# Editing a minibinder against a Halorientalis rhodanese-related sulfurtransferase

Target, a rhodanese-related sulfurtransferase from Halorientalis: MSNTDIEAVEVARRLETDDAAELFVLDVRKERDYAQRRIPESTNVPVYEDLLQYDYSGLENHLDELPENEEIAVVCKAGVTSARAAEFLRAQGFEAKSVRNGMHAWGRVDHDMQ

Starting binder: SEEERRIRELEEMIHRGFDRIDELHRNNPGIPKSRLKRLNITLAKFFDALYARSDPDYMGDYEDEEFDPEALEAFERALQ

Structure prediction before any mutation:
Amino acid sequence: MSNTDIEAVEVARRLETDDAAELFVLDVRKERDYAQRRIPESTNVPVYEDLLQYDYSGLENHLDELPENEEIAVVCKAGVTSARAAEFLRAQGFEAKSVRNGMHAWGRVDHDMQ
Amino acid sequence: SEEERRIRELEEMIHRGFDRIDELHRNNPGIPKSRLKRLNITLAKFFDALYARSDPDYMGDYEDEEFDPEALEAFERALQ
């Protein structure tokens, strides 16, 4: 586990404790996927297809909406495009990590907590 | 379980493929972005097929095809 990833179980823990306001969850998936199922309190910036071709212009246009003083957990379906987004955000000066294995991992954690 | 271990192994293989595409991008500024996108979509299809079979709640973009681990291994080798 690298310092650039965060586990879905840790995201769930952070969202359930007093320090939930210190974690900003950024979902880079398509709008329809976000609308159907999402991590509670997350924000959607739908740049999936841009990230497949290493185009960060869409994400760059949203930087002023992101917290400079909070940890950002970036999520996608399986952890690939979110890793690219998190790397870009770190180059911009943000404290960004990718949710390892994405919403697939989140779905299993969320189900197990029921 | 043995099934969970196999799924993790296949996940890791797909992730290695994406890492290799990242390396191609970093090391080869002349590769057209449209070609990189096609490589990425090819691997994304393997994730969708893998997860559609192992996670009934999973909603993928490319669910039309069955997972073929031999094709994945060949694709990964070709990326070397």

All structures and binding changes here were computed, and none was measured in the lab.

## D22->R and Y58->E

In the binder's first helix, D22 hydrogen-bonded to and lay against target Y54, and formed a salt bridge with R84. Binder loop residue Y58 rested on target K77. Introducing both edits gave a large decline in predicted binding, so the starting design remained the incumbent. No reliable pose emerged. Arginine facing R84 could have turned attraction into repulsion, although the loop edit may also have contributed.

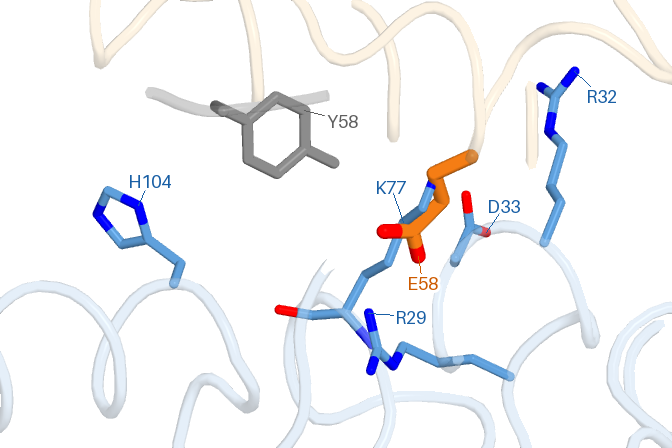
Y58->E, overlaid on the earlier pose near target R29, R32, D33, K77 and H104, with the old side chain gray, the new one orange and target residues blue. In every panel, a dashed line is a polar contact in that particular model; only those that persist from model to model count as bonds in the text.

## D55->N and M59->Q

In the binder's loop, D55 hydrogen-bonded to and touched target H104, while M59 contacted Q36 and bonded to K77 through its backbone. With both edits in place, the mutant appeared to match the incumbent in predicted binding and was not kept.

N55 had no consistent contact, Q59 only grazed Q36, and binder H15 lost its hydrogen bond to target N101. New contacts may have compensated: binder F47 met H104, D48 paired with K77, and D61 settled against K30.

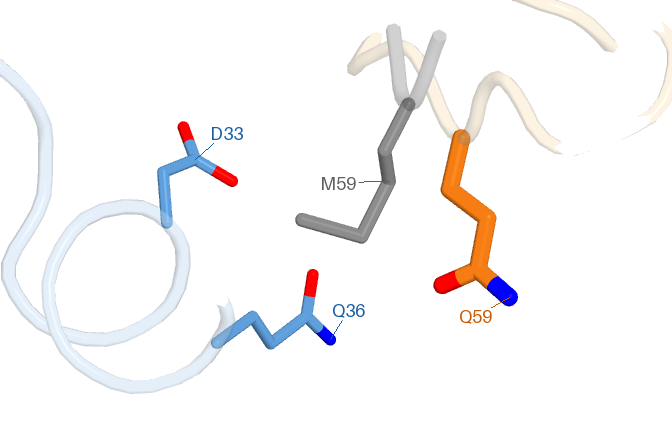
M59->Q beside target D33 and Q36.

## E11->I and F18->M

Both positions lay in the binder's first helix, where E11 skimmed target N101 and H104, and F18 sat against V80. The edits decreased predicted affinity and were dropped.

I11 reached H104, M18 still met V80, and the binder's D48 gained a salt bridge to K77. However, binder H15 let go of N101, and binder D55 of H104. Those losses could explain the decline, as could flexible methionine covering V80 less well than a ring.

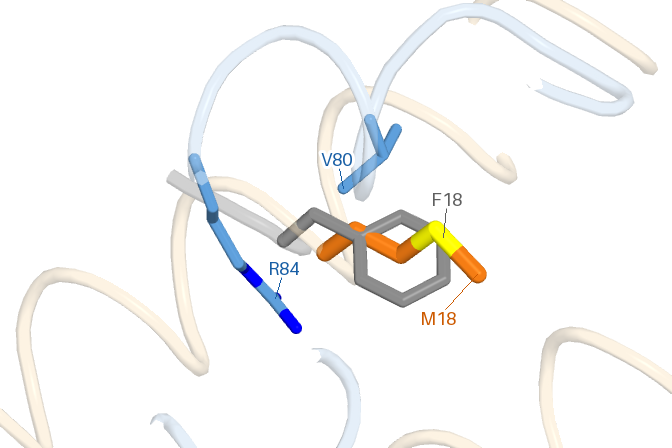
F18->M with target V80 and R84.

## D22->A and Y58->R

This mutant returned to binder D22, the partner of target Y54 and R84, and binder Y58, which lay against K77. Introducing the pair sharply lowered predicted affinity, and the incumbent stayed. The complex had no dependable pose. Alanine offers no polar side chain for Y54 or R84, and arginine may have been unwelcome beside K77, so either edit was a plausible cause.

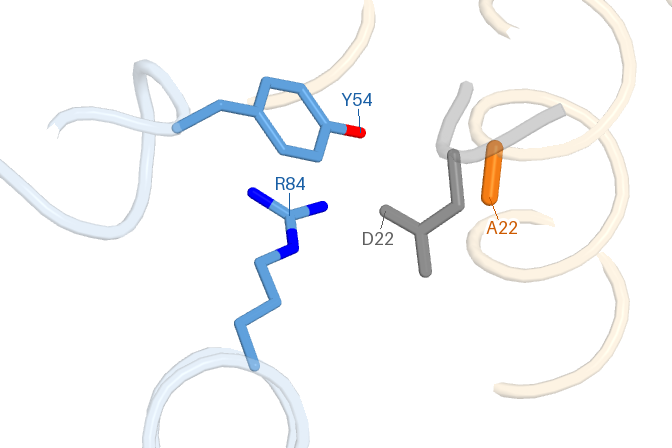
D22->A with target Y54 and R84.

## M59->Y and G60->P

Binder M59 touched target Q36 and made a backbone hydrogen bond to K77, which its loop neighbor G60 only brushed. The computed verdict was an equivalent binder, and the edits were not adopted. Y59 preserved both interactions, and P60 remained at the fringe of K77. A backbone bond needs no particular side chain, which may explain the tolerance.

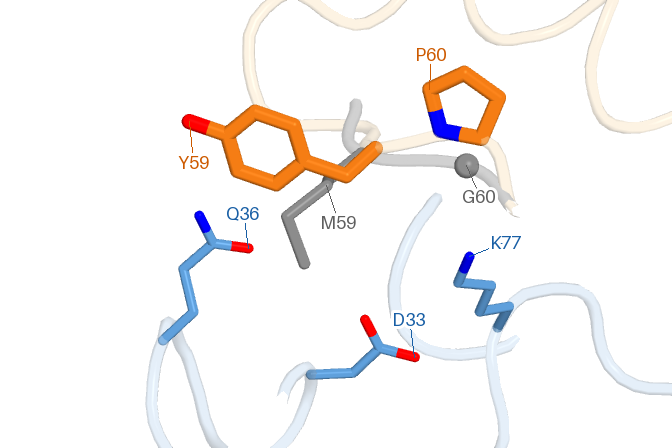
M59->Y and G60->P near target D33, Q36 and K77.

## M59->L and Y62->E

Here binder M59, with its contacts to target Q36 and K77, was changed alongside Y62, a loop residue just within reach of target Y48. The predicted stability of the complex was about unchanged, so the incumbent stood.

L59 only grazed target D33 and Q36, and E62 found no regular partner. Binder D61 lost its salt bridges to K30 and K77, but also escaped the like charge of D33, while binder I41 gained contact with L52. Either these shifts balanced or this stretch of loop contributed little.

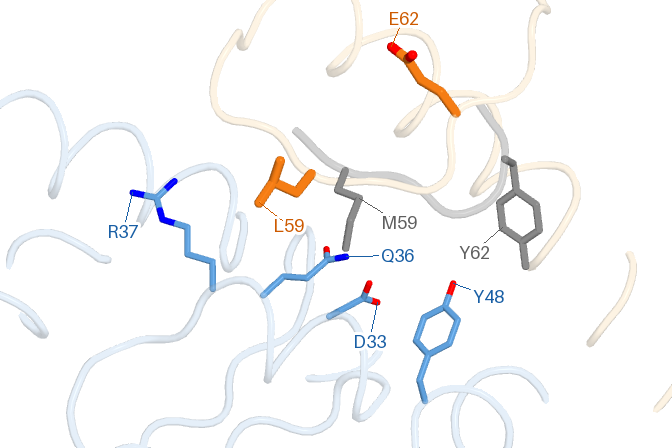
M59->L and Y62->E with target D33, Q36, R37 and Y48.

## F47->Y and Y51->H

On the binder's second helix, F47 lay against target A78 and Y51 against H104. Making both edits improved predicted binding, and this mutant became the incumbent.

Y47 contacted K77 as well as A78, H51 added a hydrogen bond to its contact with H104, and binder D48 formed a salt bridge with K77. Binder D55 gave up H104, and H15 lost its bond to N101. The helix seemed to take over H104 from the loop, perhaps offering a firmer support, but neither edit could be credited alone.

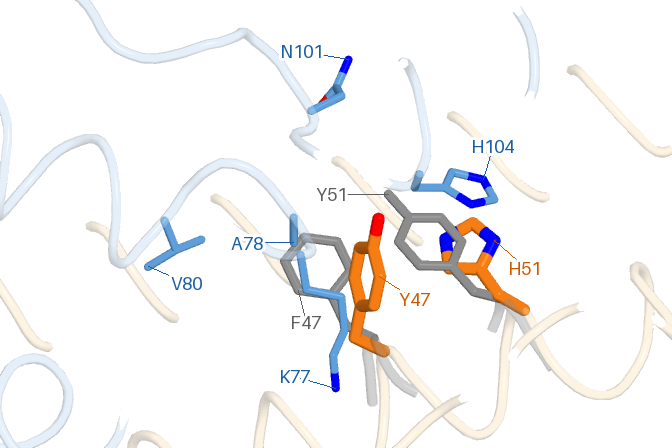
F47->Y and Y51->H among target K77, A78, V80, N101 and H104.

## F18->V and K37->Q

Binder F18 covered target V80. In the second helix, K37 formed a salt bridge with target E49 and lay along L52 and Q53. With these edits, the mutant was predicted to underperform the incumbent by a wide margin and was set aside.

V18 still touched V80, and Q37 retained L52 and Q53, but the salt bridge was gone. Losing that charge pair, shrinking the hydrophobic side chain at 18, or both probably accounted for the drop.

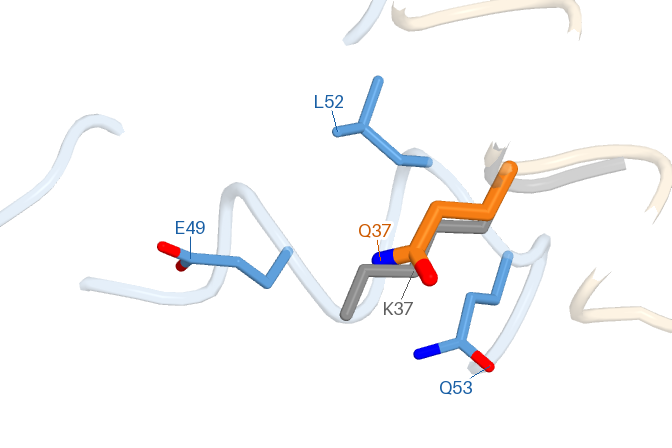
K37->Q with target E49, L52 and Q53.

## F18->M and H51->V

Binder F18 rested on target V80, while H51 touched and hydrogen-bonded to H104. Together, the replacements greatly decreased predicted affinity and were discarded.

M18 reached both V80 and A83, and binder H15 regained its bond to N101. V51 stayed against H104 but could not hydrogen-bond to it. That loss was one candidate explanation. Another was the missing phenylalanine, since every mutant lacking F18 had declined, though always with a second edit.

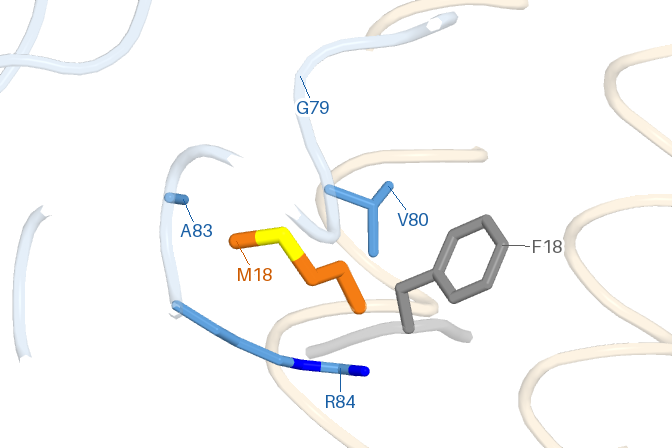
F18->M near target G79, V80, A83 and R84.

## Y47->L and G60->E

Binder Y47 spanned target K77 and A78, and loop residue G60 was marginally close to R32 and K77. Introducing these edits kept predicted affinity about level, and neither was carried forward. L47 held only A78, while binder Y58 came against K77, possibly making up the difference. E60 formed no salt bridge despite its basic neighbors. A ring at 47 seemed dispensable in this setting.

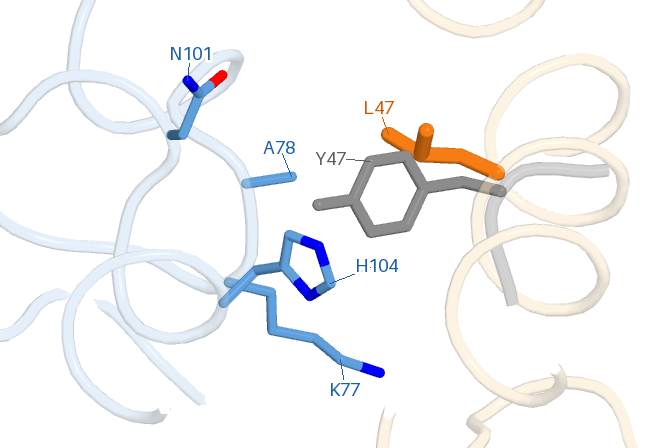
Y47->L with target K77, A78, N101 and H104.

## H15->Y and D61->E

In the first helix, binder H15 only skimmed target A78, V80 and N101. Loop residue D61 lay against target K30 and formed salt bridges with K30, R32 and K77, but was close to acidic D33. The predicted verdict was an improved binder, which took over as the incumbent.

Y15 sat against V80 and hydrogen-bonded to both N101 and the backbone of A78. Binder Y47 also gained a hydrogen bond to H104. E61 kept only the K30 salt bridge and now lay near acidic E49. The contacts pointed to tyrosine's reach and hydroxyl as the likelier benefit, although the edits were not tested separately.

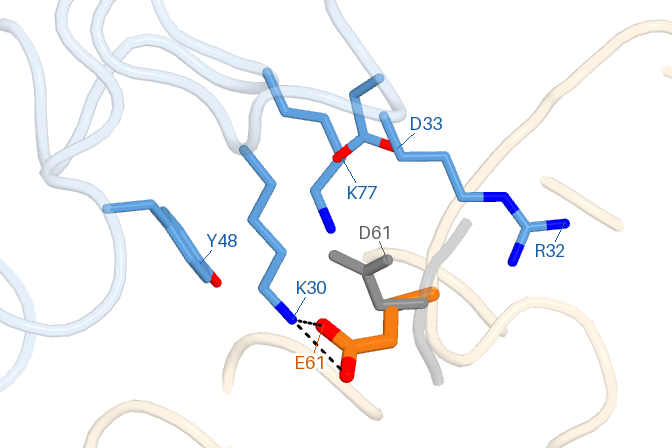
D61->E among target K30, R32, D33, Y48 and K77.

## D22->P and A44->Y

Binder D22 engaged target Y54 and R84, whereas A44 in the second helix hardly reached Y48. These edits strongly destabilized the modelled complex and were not retained.

Y44 contacted target Y48, L52 and K77, and binder I21 met Y54. However, P22 only grazed Y54, the R84 salt bridge disappeared, and binder H25 lost Y54 too. Proline probably distorted the helix as well as removing polar bonds, though crowding by Y44 was also possible.

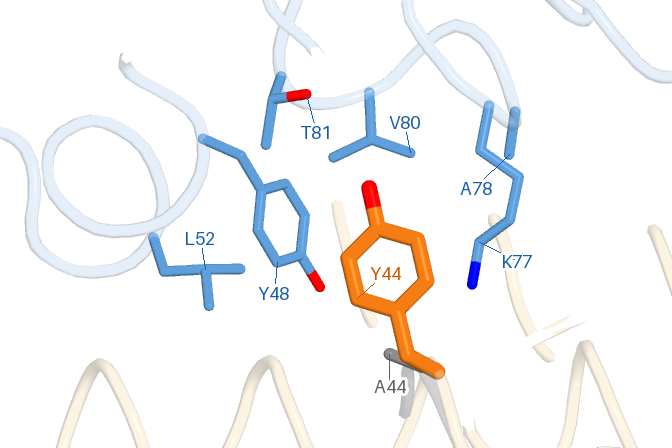
A44->Y surrounded by target Y48, L52, K77, A78, V80 and T81.

## Y15->I and K33->A

Binder Y15 bonded to target A78 and N101 while covering V80, and K33 in the second helix lay along Q53. Making both edits brought a decline in predicted binding, leaving the incumbent in place. I15 scarcely reached A78 and V80 and made neither hydrogen bond, while A33 nearly lost Q53. Both replacements were shorter, and both plausibly gave up useful contact.

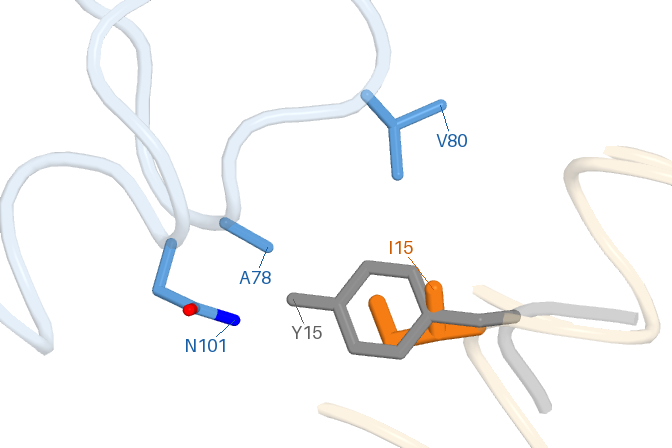
Y15->I with target A78, V80 and N101.

## Y15->W and N40->Y

Binder Y15 linked target A78, V80 and N101. On the second helix, N40 touched L52 and hydrogen-bonded to its backbone and to R84. With both replaced, the mutant fell far short of the incumbent in predicted binding and was dropped.

No trustworthy pose was available to inspect. Tryptophan lacks tyrosine's hydroxyl, and a large ring at 40 would struggle to reproduce the compact amide's bonds, so either could have spoiled the fit.

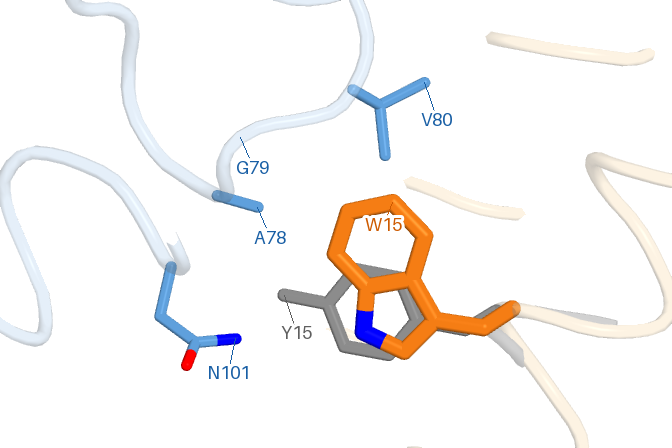
Y15->W overlaid on the earlier pose, near target A78, G79, V80 and N101.

## D57->N and A78->S

Neither D57 in the binder's loop nor the binder's own A78, in its third helix, had a lasting target contact. The edits did not appreciably alter predicted affinity and were not kept. Both new residues also stayed clear of the target, which probably explained the indifference.

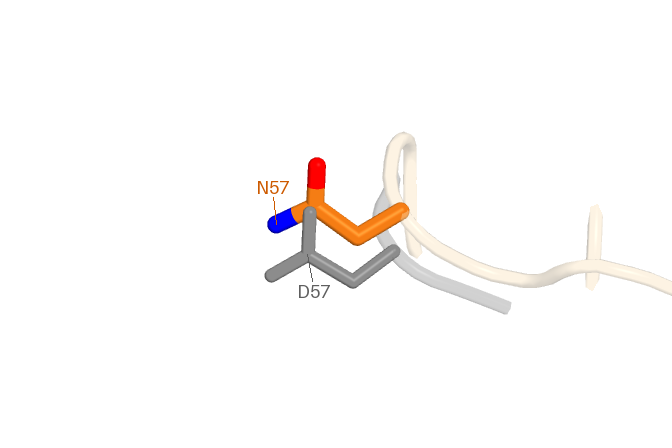
D57->N, with no target residue close enough to draw.

## E12->R and E70->A

Binder E12 and E70, in the first and third helices, were also outside the interface. Introducing these edits left predicted affinity about the same, and the incumbent stayed. Neither R12 nor A70 found a steady partner, suggesting that charge at these sites mattered little.

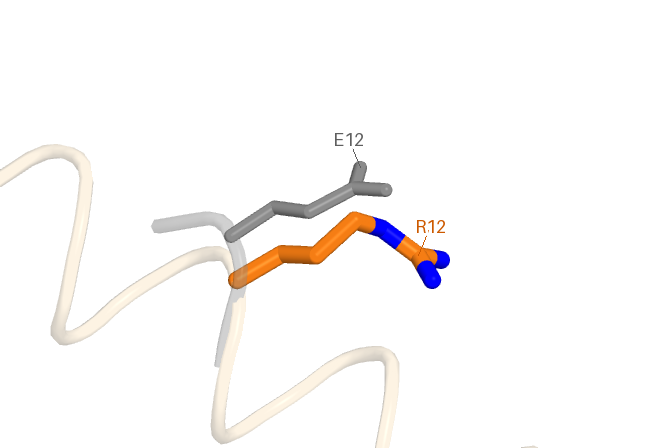
E12->R, with no target residue near enough to show.

## L36->R and D48->N

In the binder's second helix, L36 sat against target Y54 and D48 formed a salt bridge with K77. The computed verdict was a badly impaired binder, which was not kept. It had no convincing pose. Arginine may have disrupted the hydrophobic contact with Y54 and brought positive charge near R84, while neutral asparagine could not preserve the K77 charge pair.

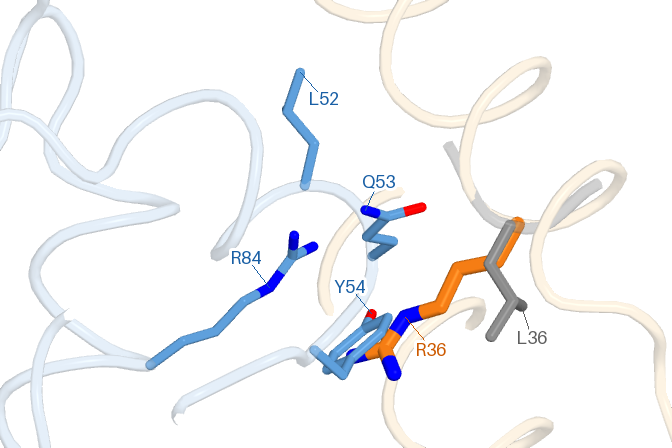
L36->R overlaid on the earlier pose, with target L52, Q53, Y54 and R84.

## D48->W and H51->Y

Binder D48 paired with target K77, and H51 now simply rested against H104. The edits destabilized the predicted complex and were discarded.

W48 touched K77 without a salt bridge, and Y51 still met H104, but binder Y47 lost its hydrogen bond to that histidine. The bulkier rings apparently did not make up for the lost polar interactions, though their separate effects were unknown.

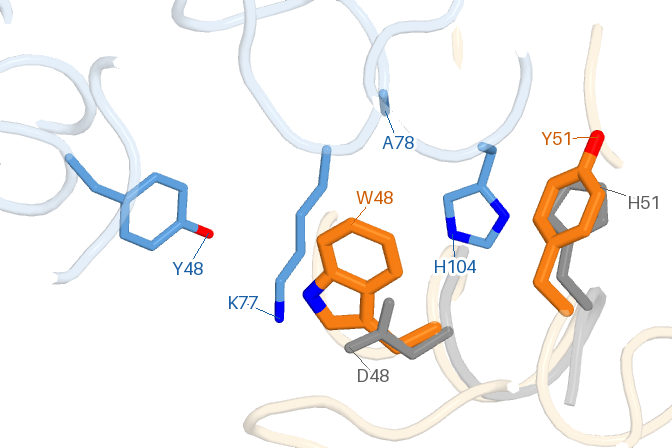
D48->W and H51->Y with target Y48, K77, A78 and H104.

## D22->N and Y58->K

Binder D22 held target Y54 and R84, while Y58 had by now shifted onto H104. Making both edits gave no real shift in predicted binding, so the incumbent remained.

N22 still lay against Y54 and hydrogen-bonded to both Y54 and R84. K58 had no stable contact, and the binder also lost Y47's bond to H104 and E61's salt bridge to K30. In hindsight, this suggested that position 22 needed aspartate's shape and hydrogen bonding more than its charge. It also made position 22 the likelier culprit when D22 and Y58 were changed together earlier, albeit in a different background.

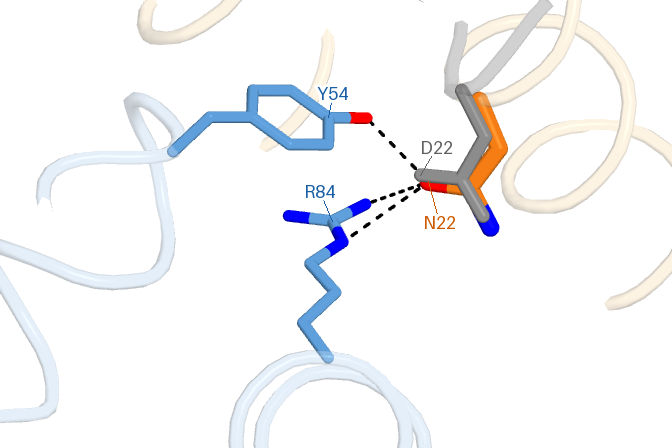
D22->N with target Y54 and R84.

## The final design

The best design carried H15->Y, F47->Y, Y51->H and D61->E. It was predicted to bind far better than the starting binder, with a confidently modelled interface.

Final binder: SEEERRIRELEEMIYRGFDRIDELHRNNPGIPKSRLKRLNITLAKFYDALHARSDPDYMGEYEDEEFDPEALEAFERALQ

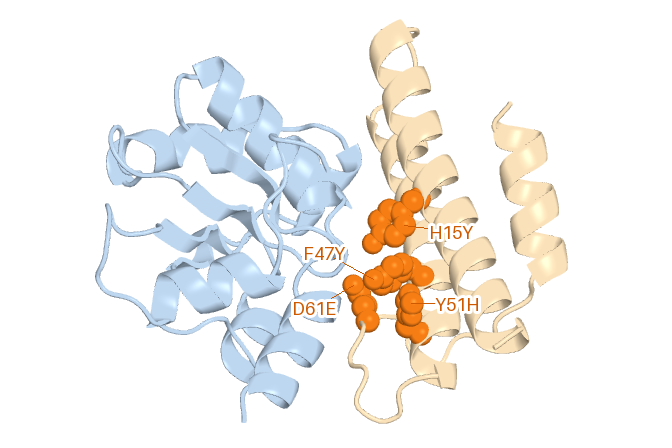
The final complex, with the target pale blue, the binder pale orange and side chains that differ from the start as orange spheres.

## What this target wants from a binder

The predictions favored an interface carried by the binder's first two helices, although paired edits made each position's role an inference. Around target Y54 and R84, they favored a compact hydrogen-bonding residue at binder 22, either aspartate or asparagine, along with leucine at 36 and asparagine at 40. Binder H25 also supported Y54. At target V80, they favored phenylalanine at 18 and a tyrosine at 15 that could also bond to A78 and N101.

Along the second helix, the favored binder kept K37 opposite target E49, D48 opposite K77, and K33 and I41 against Q53 and L52. Y47 with H51 suited the patch around target H104, though leucine at 47 was tolerated in one mutant. Binder positions 12, 55, 57 to 62, 70 and 78 appeared more forgiving.

The predictions argued against arginine, alanine or proline at 22, replacing F18 or Y15, arginine at 36, a bulky ring at 40, and removing the charges at 37 or 48. Extra hydrophobic contact generally did not rescue mutants that had lost well-placed polar bonds on the helices.